The target was the endoribonuclease YbeY from Tissierellia: MKNNLDRKIRGNKTFYFDKFELSISTGTQFLCVDDLYSLKKVIEKTLRVVDFRYYTQISLSIVTPGEIRDLNNRFRGIDRVTDVLSFPLDMETGILGDVVICKKVCTRQAKLYGNSFQRELMYLTCHSILHLMGYDHMNKRDKRIMRDLEKKVMREI

The starting binder was a nanobody (VHH): EVQLAESGGGLVEPGGSLRLSCAASGRHYNIFRAGWGRQAPGKQRELVATINPVRLTNYVDSVKGRFTISRDNAKNTVYLQMNSLKPEDTAVYYCNAYYLTSGGRALSSWGQGTQVTVSS

Folding the sequences together gives this model.
Amino acid sequence: MKNNLDRKIRGNKTFYFDKFELSISTGTQFLCVDDLYSLKKVIEKTLRVVDFRYYTQISLSIVTPGEIRDLNNRFRGIDRVTDVLSFPLDMETGILGDVVICKKVCTRQAKLYGNSFQRELMYLTCHSILHLMGYDHMNKRDKRIMRDLEKKVMREI
Amino acid sequence: EVQLAESGGGLVEPGGSLRLSCAASGRHYNIFRAGWGRQAPGKQRELVATINPVRLTNYVDSVKGRFTISRDNAKNTVYLQMNSLKPEDTAVYYCNAYYLTSGGRALSSWGQGTQVTVSS
């Protein structure tokens, strides 16, 4: 029965997986358990595709449009809503970094692109994880490398 | 360029509580993640608690359920509430901050430390 997939994750929770732990904050919002399973899959595959061999921690925050606009302004100088922000940390923390996703924008983009919410969530997470690892798209070569990695992760996921 | 000043350390009996505070100051800083590390005699410093800008917290297993990190962004202050203290918690506790420069680089800073001693 699908009802088990509709169970909700709320507040601050930490999930322990084989290669990483994932700390999730939803604030006043929620994620479904199926969303967590999708996050586990995409994070595992992203780490595998880039041959990341260390146990790590990843922090994922689900935020409102107002919250992500404030963060974008404070930390990037851009006073606009965006879909995701990434804040890398160093090896001393044991934390790969912070991924901040606006659920409302993710939902809107999923509809625009003809994707399920889970697929769009996975894409934004993959994109953000690659940024936390130092991949970049500031020039043509780096942009192509990052796109190729994203395609490899998202294929048959 | 971010300056961190810790306070609240001291001597406490096992089972007791202490609240550490860390005041952050400095020109043009944006702290996106803050934390507390500790260094016991003869050991490497370990980061025991962190908090991000939307108050998502992370803890090492040895302090979960006993320690609570919080932040007051308006006061640029980070707190560590330590309950049910054990002799194993004896250490110098250091405030830690990750901040962005105007060029967008992430840098870290550590405070000078405050001694916490848990002893009968």

Residues are numbered sequentially along each chain, not by an antibody scheme. All structures and effects on binding were computed predictions rather than measurements.

The site combined a helix bearing Leu71, Arg74 and Phe75, strands bearing Ser23, Ser59, Ser61, Val63 and Asp98, and a stretch from Phe87 to Ile95. In the nanobody's CDR1, Phe32 lay against target Phe75, Phe87 and Leu89, while Arg33 formed a salt bridge with target Asp98. CDR2 covered the strands, and Tyr98 and Leu100 of CDR3 met target Leu89 and Phe75, respectively. Each variant was compared with its parent sequence, the best design found up to that point.

For the Y29F variant, binding to the target probably deteriorated. Neither tyrosine nor phenylalanine at this CDR1 position held a steady contact with the target. Elsewhere, binder Leu47 lost target Thr93 and binder Leu56 lost target Ser59, but the contacts did not reveal why removing a hydroxyl should matter.

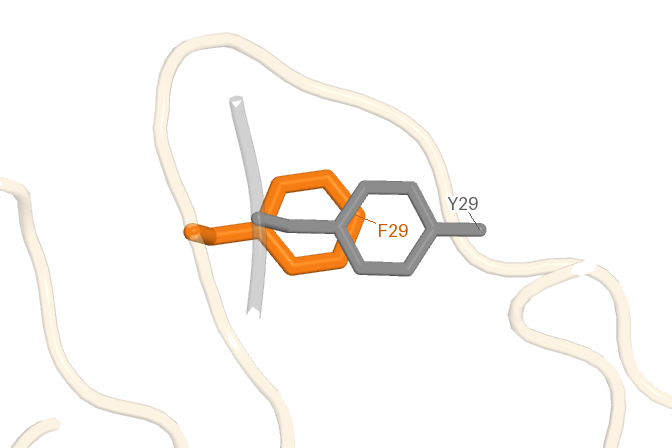
The Y29F mutation, with the old side chain gray and the new one orange; target residues, blue in close-ups, are here too distant to be drawn. Each close-up shows one of several predicted models, with close polar atoms joined by dashes; only those that persist from model to model count as bonds in the text.

Next to the parent sequence, the R33K variant was predicted to bind worse. Lysine preserved the salt bridge to target Asp98 and the hydrogen bond to target Ser59, but no longer rested on Ile95. Binder Tyr98 also lost its hydrogen bond to target Asp90. Positive charge alone seemed insufficient, perhaps because arginine's longer reach and flat guanidinium group fitted this surface more fully.

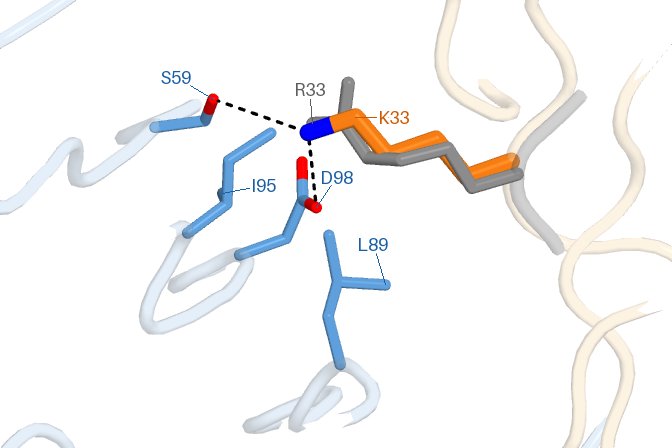
R33K with target Ser59, Leu89, Ile95 and Asp98.

The joint effect of T50N and L56E was to reduce predicted binding. Binder position 50 only grazed target Ile95 with either side chain. Leu56 had spread across target Asn12, Ser23, Ile24, Ser25 and Ser59, whereas glutamate kept only Asn12, now hydrogen-bonded, and Ser25. Binder Arg33 and Asn52 lost hydrogen bonds as well. Poorer coverage of the strands was a plausible cause, although the two mutations were not separated.

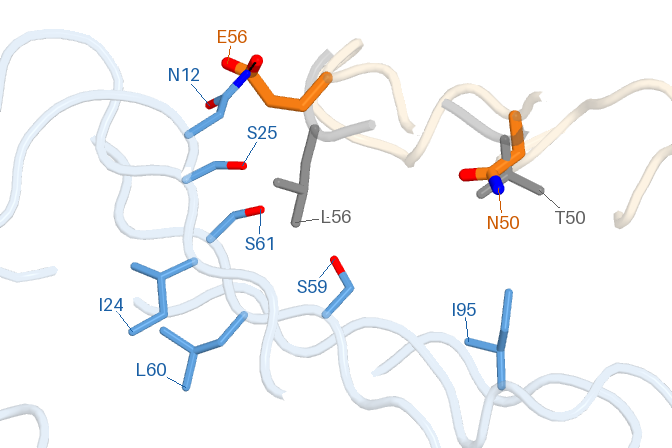
T50N and L56E with target residues including Asn12, Ser25, Ser59 and Ile95.

For the N58G variant, binding probably weakened. Asn58 of CDR2 had hydrogen-bonded to target Ser23, and glycine offered no lasting contact in its place. The hydrogen bonds around target Ser59 and Ser61 also shifted. Both the missing amide and a more flexible backbone may have contributed.

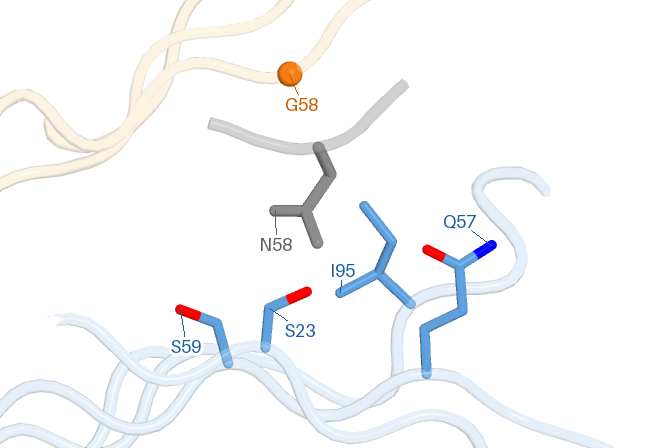
N58G with target Ser23, Gln57, Ser59 and Ile95.

Compared with the parent sequence, the F32K variant was predicted to bind far worse. The CDR1 phenyl ring had nestled among target Phe75, Phe87 and Leu89, and with lysine the nanobody could not be placed reliably. Burying a charge is costly, and this hydrophobic cluster presumably offered little in return.

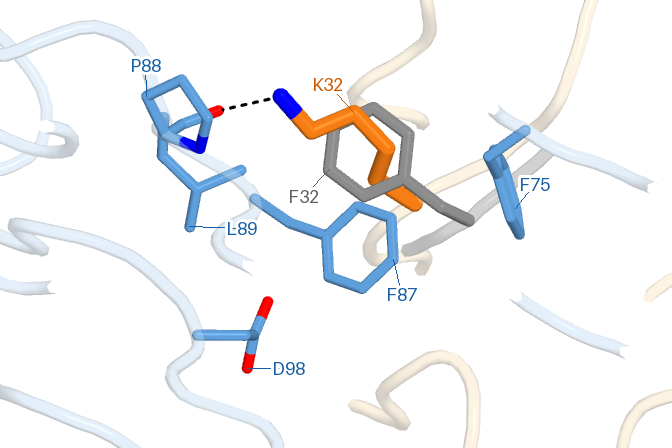
F32K with target Phe75, Phe87, Pro88, Leu89 and Asp98.

What Y98K did, in essence, was reduce predicted binding. The CDR3 tyrosine had lain against target Leu89, Asp90 and Thr93 and hydrogen-bonded to Asp90. Lysine retained Leu89 and formed salt bridges with target Asp90 and Glu92. Ion pairs at a protein surface compete with water, which may explain why these did not compensate for the change.

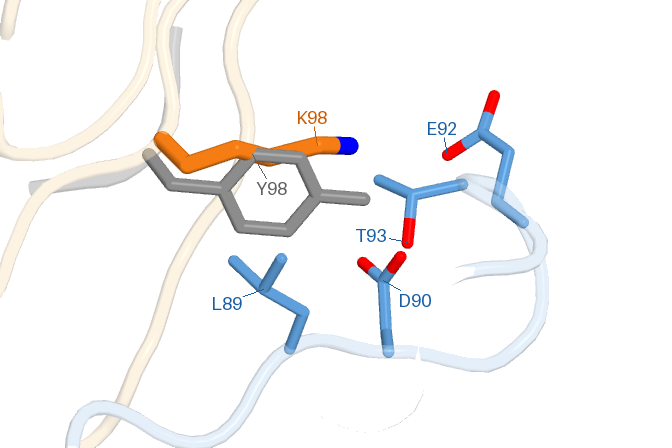
Y98K with target Leu89, Asp90, Glu92 and Thr93.

For the F32P variant, binding probably deteriorated sharply. No dependable model of the complex emerged. Proline is nonpolar, but it is much smaller than the side chain that had spanned target Phe75, Phe87 and Leu89, and it constrains the backbone. Together with F32K, this suggested that the position needed a large hydrophobic group.

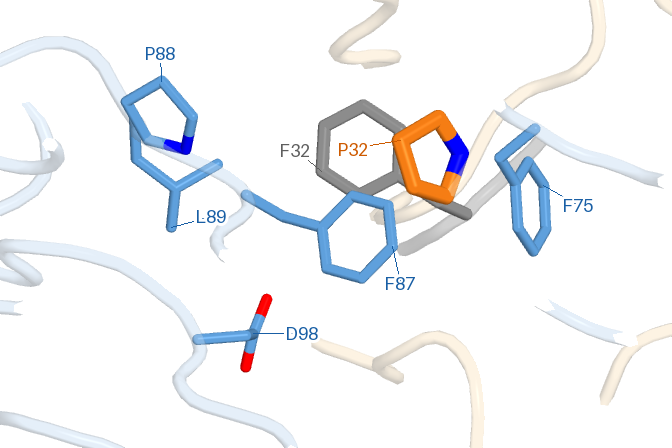
F32P with target Phe75, Phe87, Pro88, Leu89 and Asp98.

Next to the parent sequence, the I31Y variant was expected to bind less well. Ile31 of CDR1 had only brushed target Arg74 and Phe75, and the larger tyrosine merely skimmed Phe75. Binder Leu100 gained target Phe87 while binder Tyr98 lost its packing against target Asp90. These small exchanges gave no clear explanation.

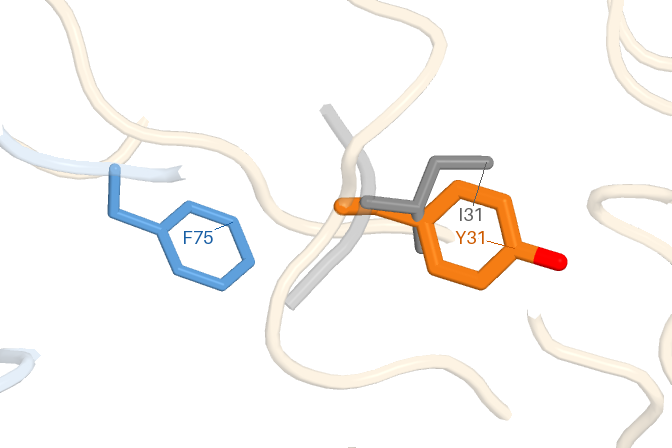
I31Y with target Phe75.

The effect of V54D was to cut predicted binding severely. Val54 of CDR2 had rested on target Val63, and with aspartate the binding geometry became uncertain. A carboxylate facing this nonpolar part of the strands would probably have had to shed water without gaining a charged partner.

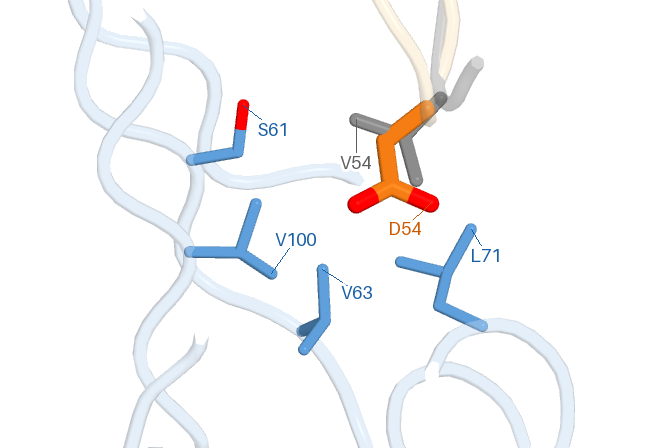
V54D, laid onto the pose of the parent sequence, with target Ser61, Val63, Leu71 and Val100.

For the variant combining I31R and L100Y, binding probably fell steeply. Both original residues had adjoined the target helix, Ile31 lightly at Arg74 and Phe75, and Leu100 directly against Phe75. The variant yielded no trustworthy arrangement of the two proteins. Repulsion between the new arginine and target Arg74 was conceivable, but this result alone could not assign the loss to either mutation.

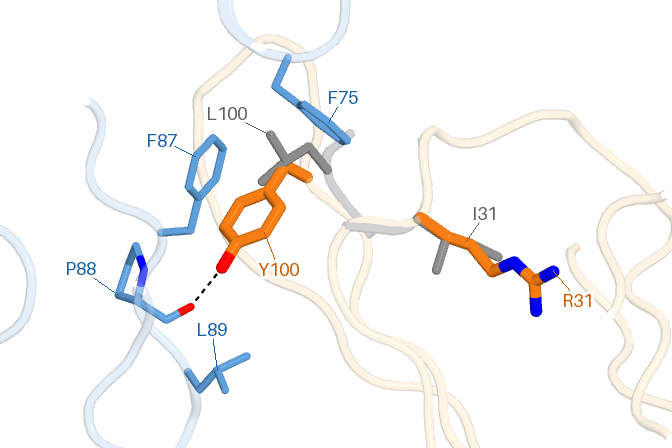
I31R and L100Y with target Phe75, Phe87, Pro88 and Leu89.

Relative to the parent sequence, the variant carrying R33G and Y98R was predicted to bind far worse. Its position on the target could not be established. Glycine removed the side chain that had engaged target Asp98 and Ser59, while arginine replaced the ring beside target Leu89 and Asp90. Each position had already responded poorly to lysine, so either mutation could have contributed.

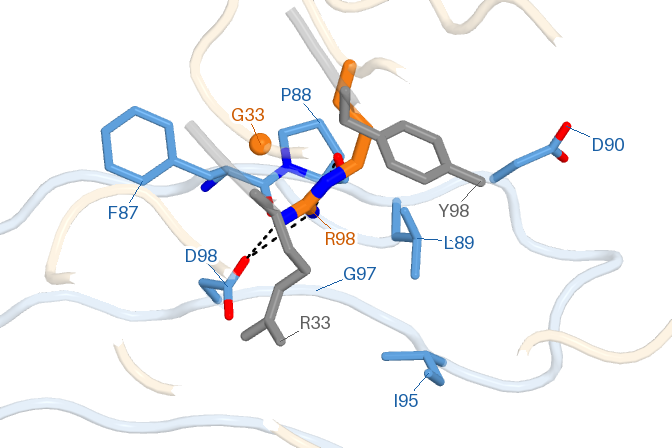
R33G and Y98R with target residues including Leu89, Asp90, Ile95 and Asp98.

R55N essentially left predicted binding as it was. Arg55 of CDR2 had made only glancing contact with target Asn12, and asparagine made none that persisted. Gains and losses elsewhere apparently balanced, suggesting that this side chain contributed little. The mutation was not carried forward.

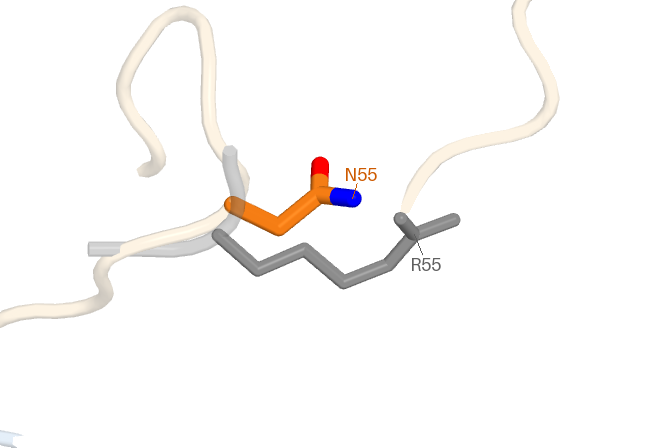
R55N, with no target residue near enough to be drawn.

For the T50A variant, binding probably declined. Threonine and alanine both sat at the margin of target Ile95, so direct contact did not account for the result. Binder Leu47 moved from target Thr93 to Ile95, binder Leu56 left target Asn12, and binder Tyr98 lost its hydrogen bond to target Asp90. Thr50 may have helped to position its neighbours.

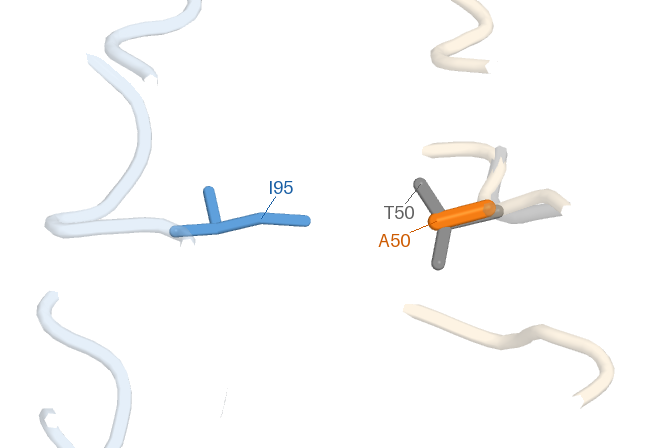
T50A with target Ile95.

Next to the parent sequence, the variant with R55E and Y98V was predicted to bind worse. Glu55 gained a backbone hydrogen bond to target Asn12. Val98 still touched target Leu89 but gave up the tyrosine's contacts with Asp90 and Thr93, and binder Phe32 exchanged target Leu89 for Asp98. The cost could have come from the charge reversal, the smaller CDR3 side chain, or both.

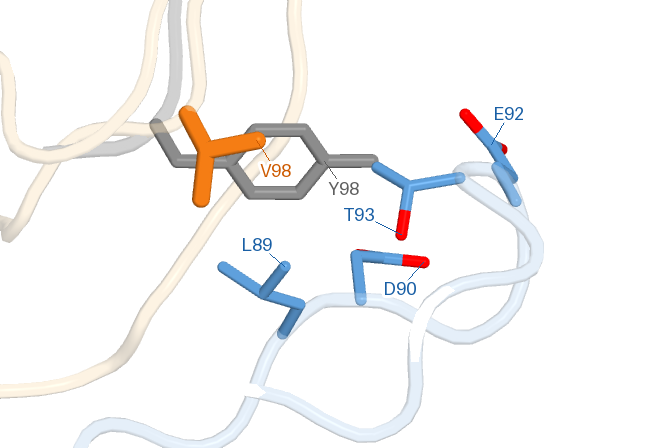
Y98V with target Leu89, Asp90, Glu92 and Thr93.

What L100Y did on its own was boost predicted binding. Leucine had leaned on target Phe75, whereas tyrosine lay against target Phe87 and hydrogen-bonded to the backbone of Pro88. A ring with a polar tip seemed to suit this meeting of aromatic surface and accessible main chain, outweighing contacts lost elsewhere with target Leu89 and Thr93. The result also implicated I31R, alone or in combination, in the earlier double variant's decline. L100Y entered the parent sequence.

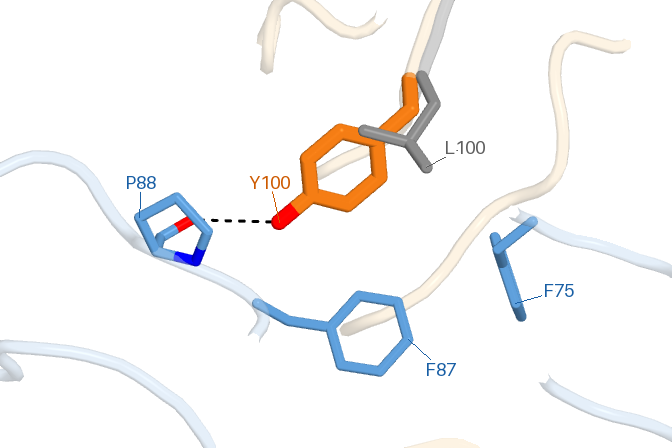
L100Y with target Phe75, Phe87 and Pro88.

For the V54F variant, binding probably improved. Valine had reached only target Val63, but phenylalanine covered Ser61, Val63 and Leu71 and added a backbone hydrogen bond to target Asn12. CDR1 adjusted too, with Tyr29 replacing Asn30 as the partner of target Arg74 and Phe32 reaching target Leu71. Considered alongside V54D, this pointed to a nonpolar space between strands and helix that valine had underfilled. V54F joined L100Y in the parent sequence.

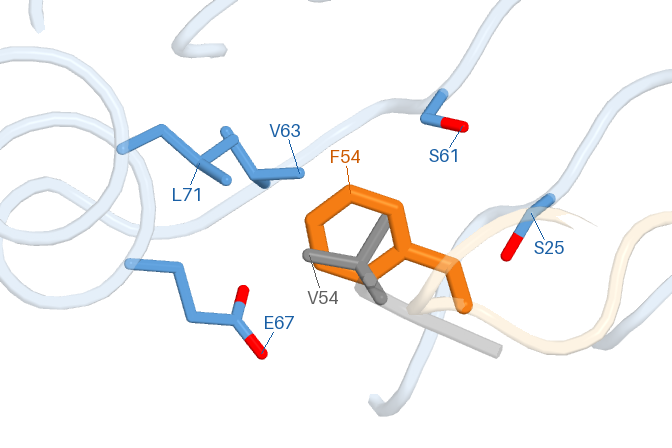
V54F with target Ser25, Ser61, Val63, Glu67 and Leu71.

Against this parent sequence, the N52H variant was predicted to bind far worse. Asn52 of CDR2 had hydrogen-bonded to target Asp98, the residue also held by binder Arg33. With histidine, no convincing complex was obtained. Although imidazole can donate a hydrogen bond, its bulk and geometry probably did not fit where the small amide had.

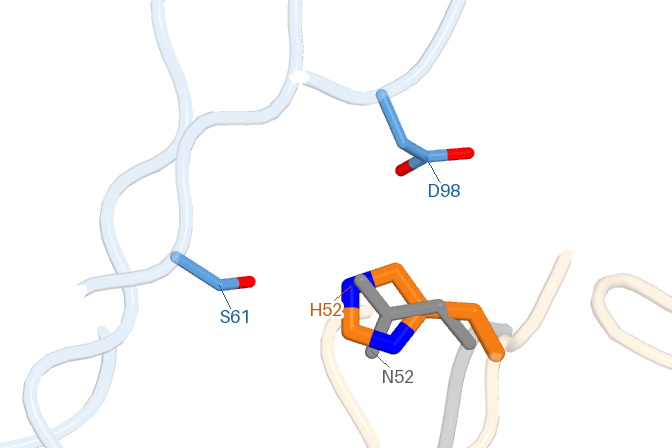
N52H with target Ser61 and Asp98.

Together, Y98V and A106P strengthened predicted binding. Val98 retained target Leu89 while surrendering the tyrosine's packing and hydrogen bond with Asp90. Further along CDR3, Ala106 had scarcely reached target Pro88, whereas proline settled against both Pro88 and Leu89. Added nonpolar contact and a stiffer loop may have outweighed the loss. Neither mutation was tested alone, and Y98V had earlier appeared in a poorer variant with a different partner and parent, so the gain could be credited only to the pair. Both were kept.

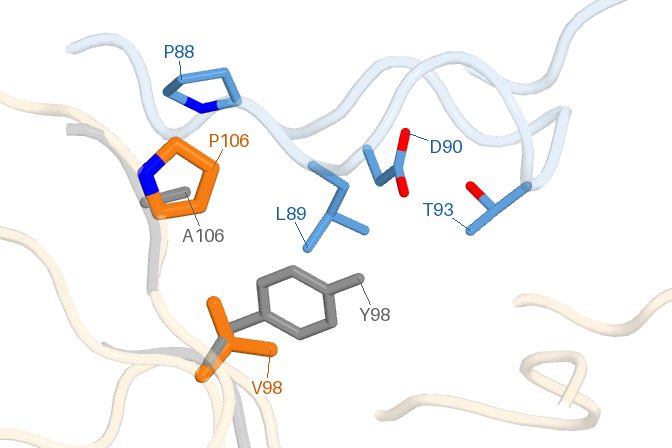
Y98V and A106P with target Pro88, Leu89, Asp90 and Thr93.

The best design overall thus carried V54F, Y98V, L100Y and A106P. Its interface was modelled with confidence, and it was predicted to bind far better than the starting nanobody.

Its sequence was: EVQLAESGGGLVEPGGSLRLSCAASGRHYNIFRAGWGRQAPGKQRELVATINPFRLTNYVDSVKGRFTISRDNAKNTVYLQMNSLKPEDTAVYYCNAVYYTSGGRPLSSWGQGTQVTVSS

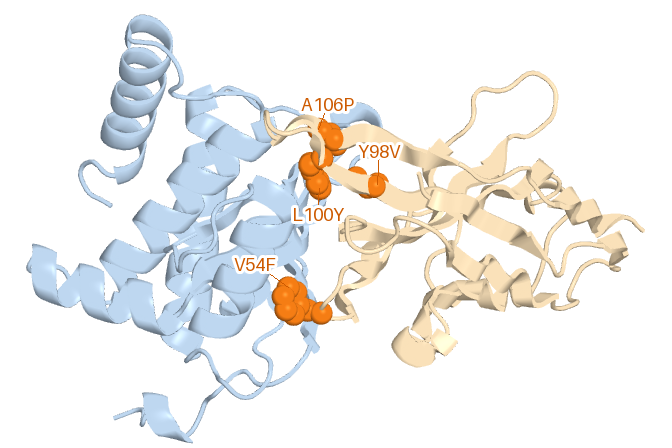
The whole final complex, with the target pale blue, the binder pale orange and the side chains that differ from the start as orange spheres.

Taken together, the predictions favored a binder that covered the target's hydrophobic surface with aromatic side chains. Phe32 lay among target Leu71, Phe75 and Phe87, Phe54 bridged target Val63 and Leu71, and Tyr100 met target Phe75 and Phe87 while hydrogen-bonding to the Pro88 backbone. Beside them, the compact nonpolar pair Val98 and Pro106 was favored over tyrosine and alanine for covering target Pro88 and Leu89.

On the polar part of the site, the predictions favored Arg33 and the small amide of Asn52 as partners for target Asp98. They also favored keeping Thr50, Leu56 across the strands, and Asn58, which in the final design hydrogen-bonded to target Gln57 and Ser59. They disfavored lysine or proline at binder position 32, a carboxylate at 54, histidine at 52, larger residues at 31 and loss of the Tyr29 hydroxyl. Positive charge at binder position 98 was likewise disfavored, even when it formed new salt bridges.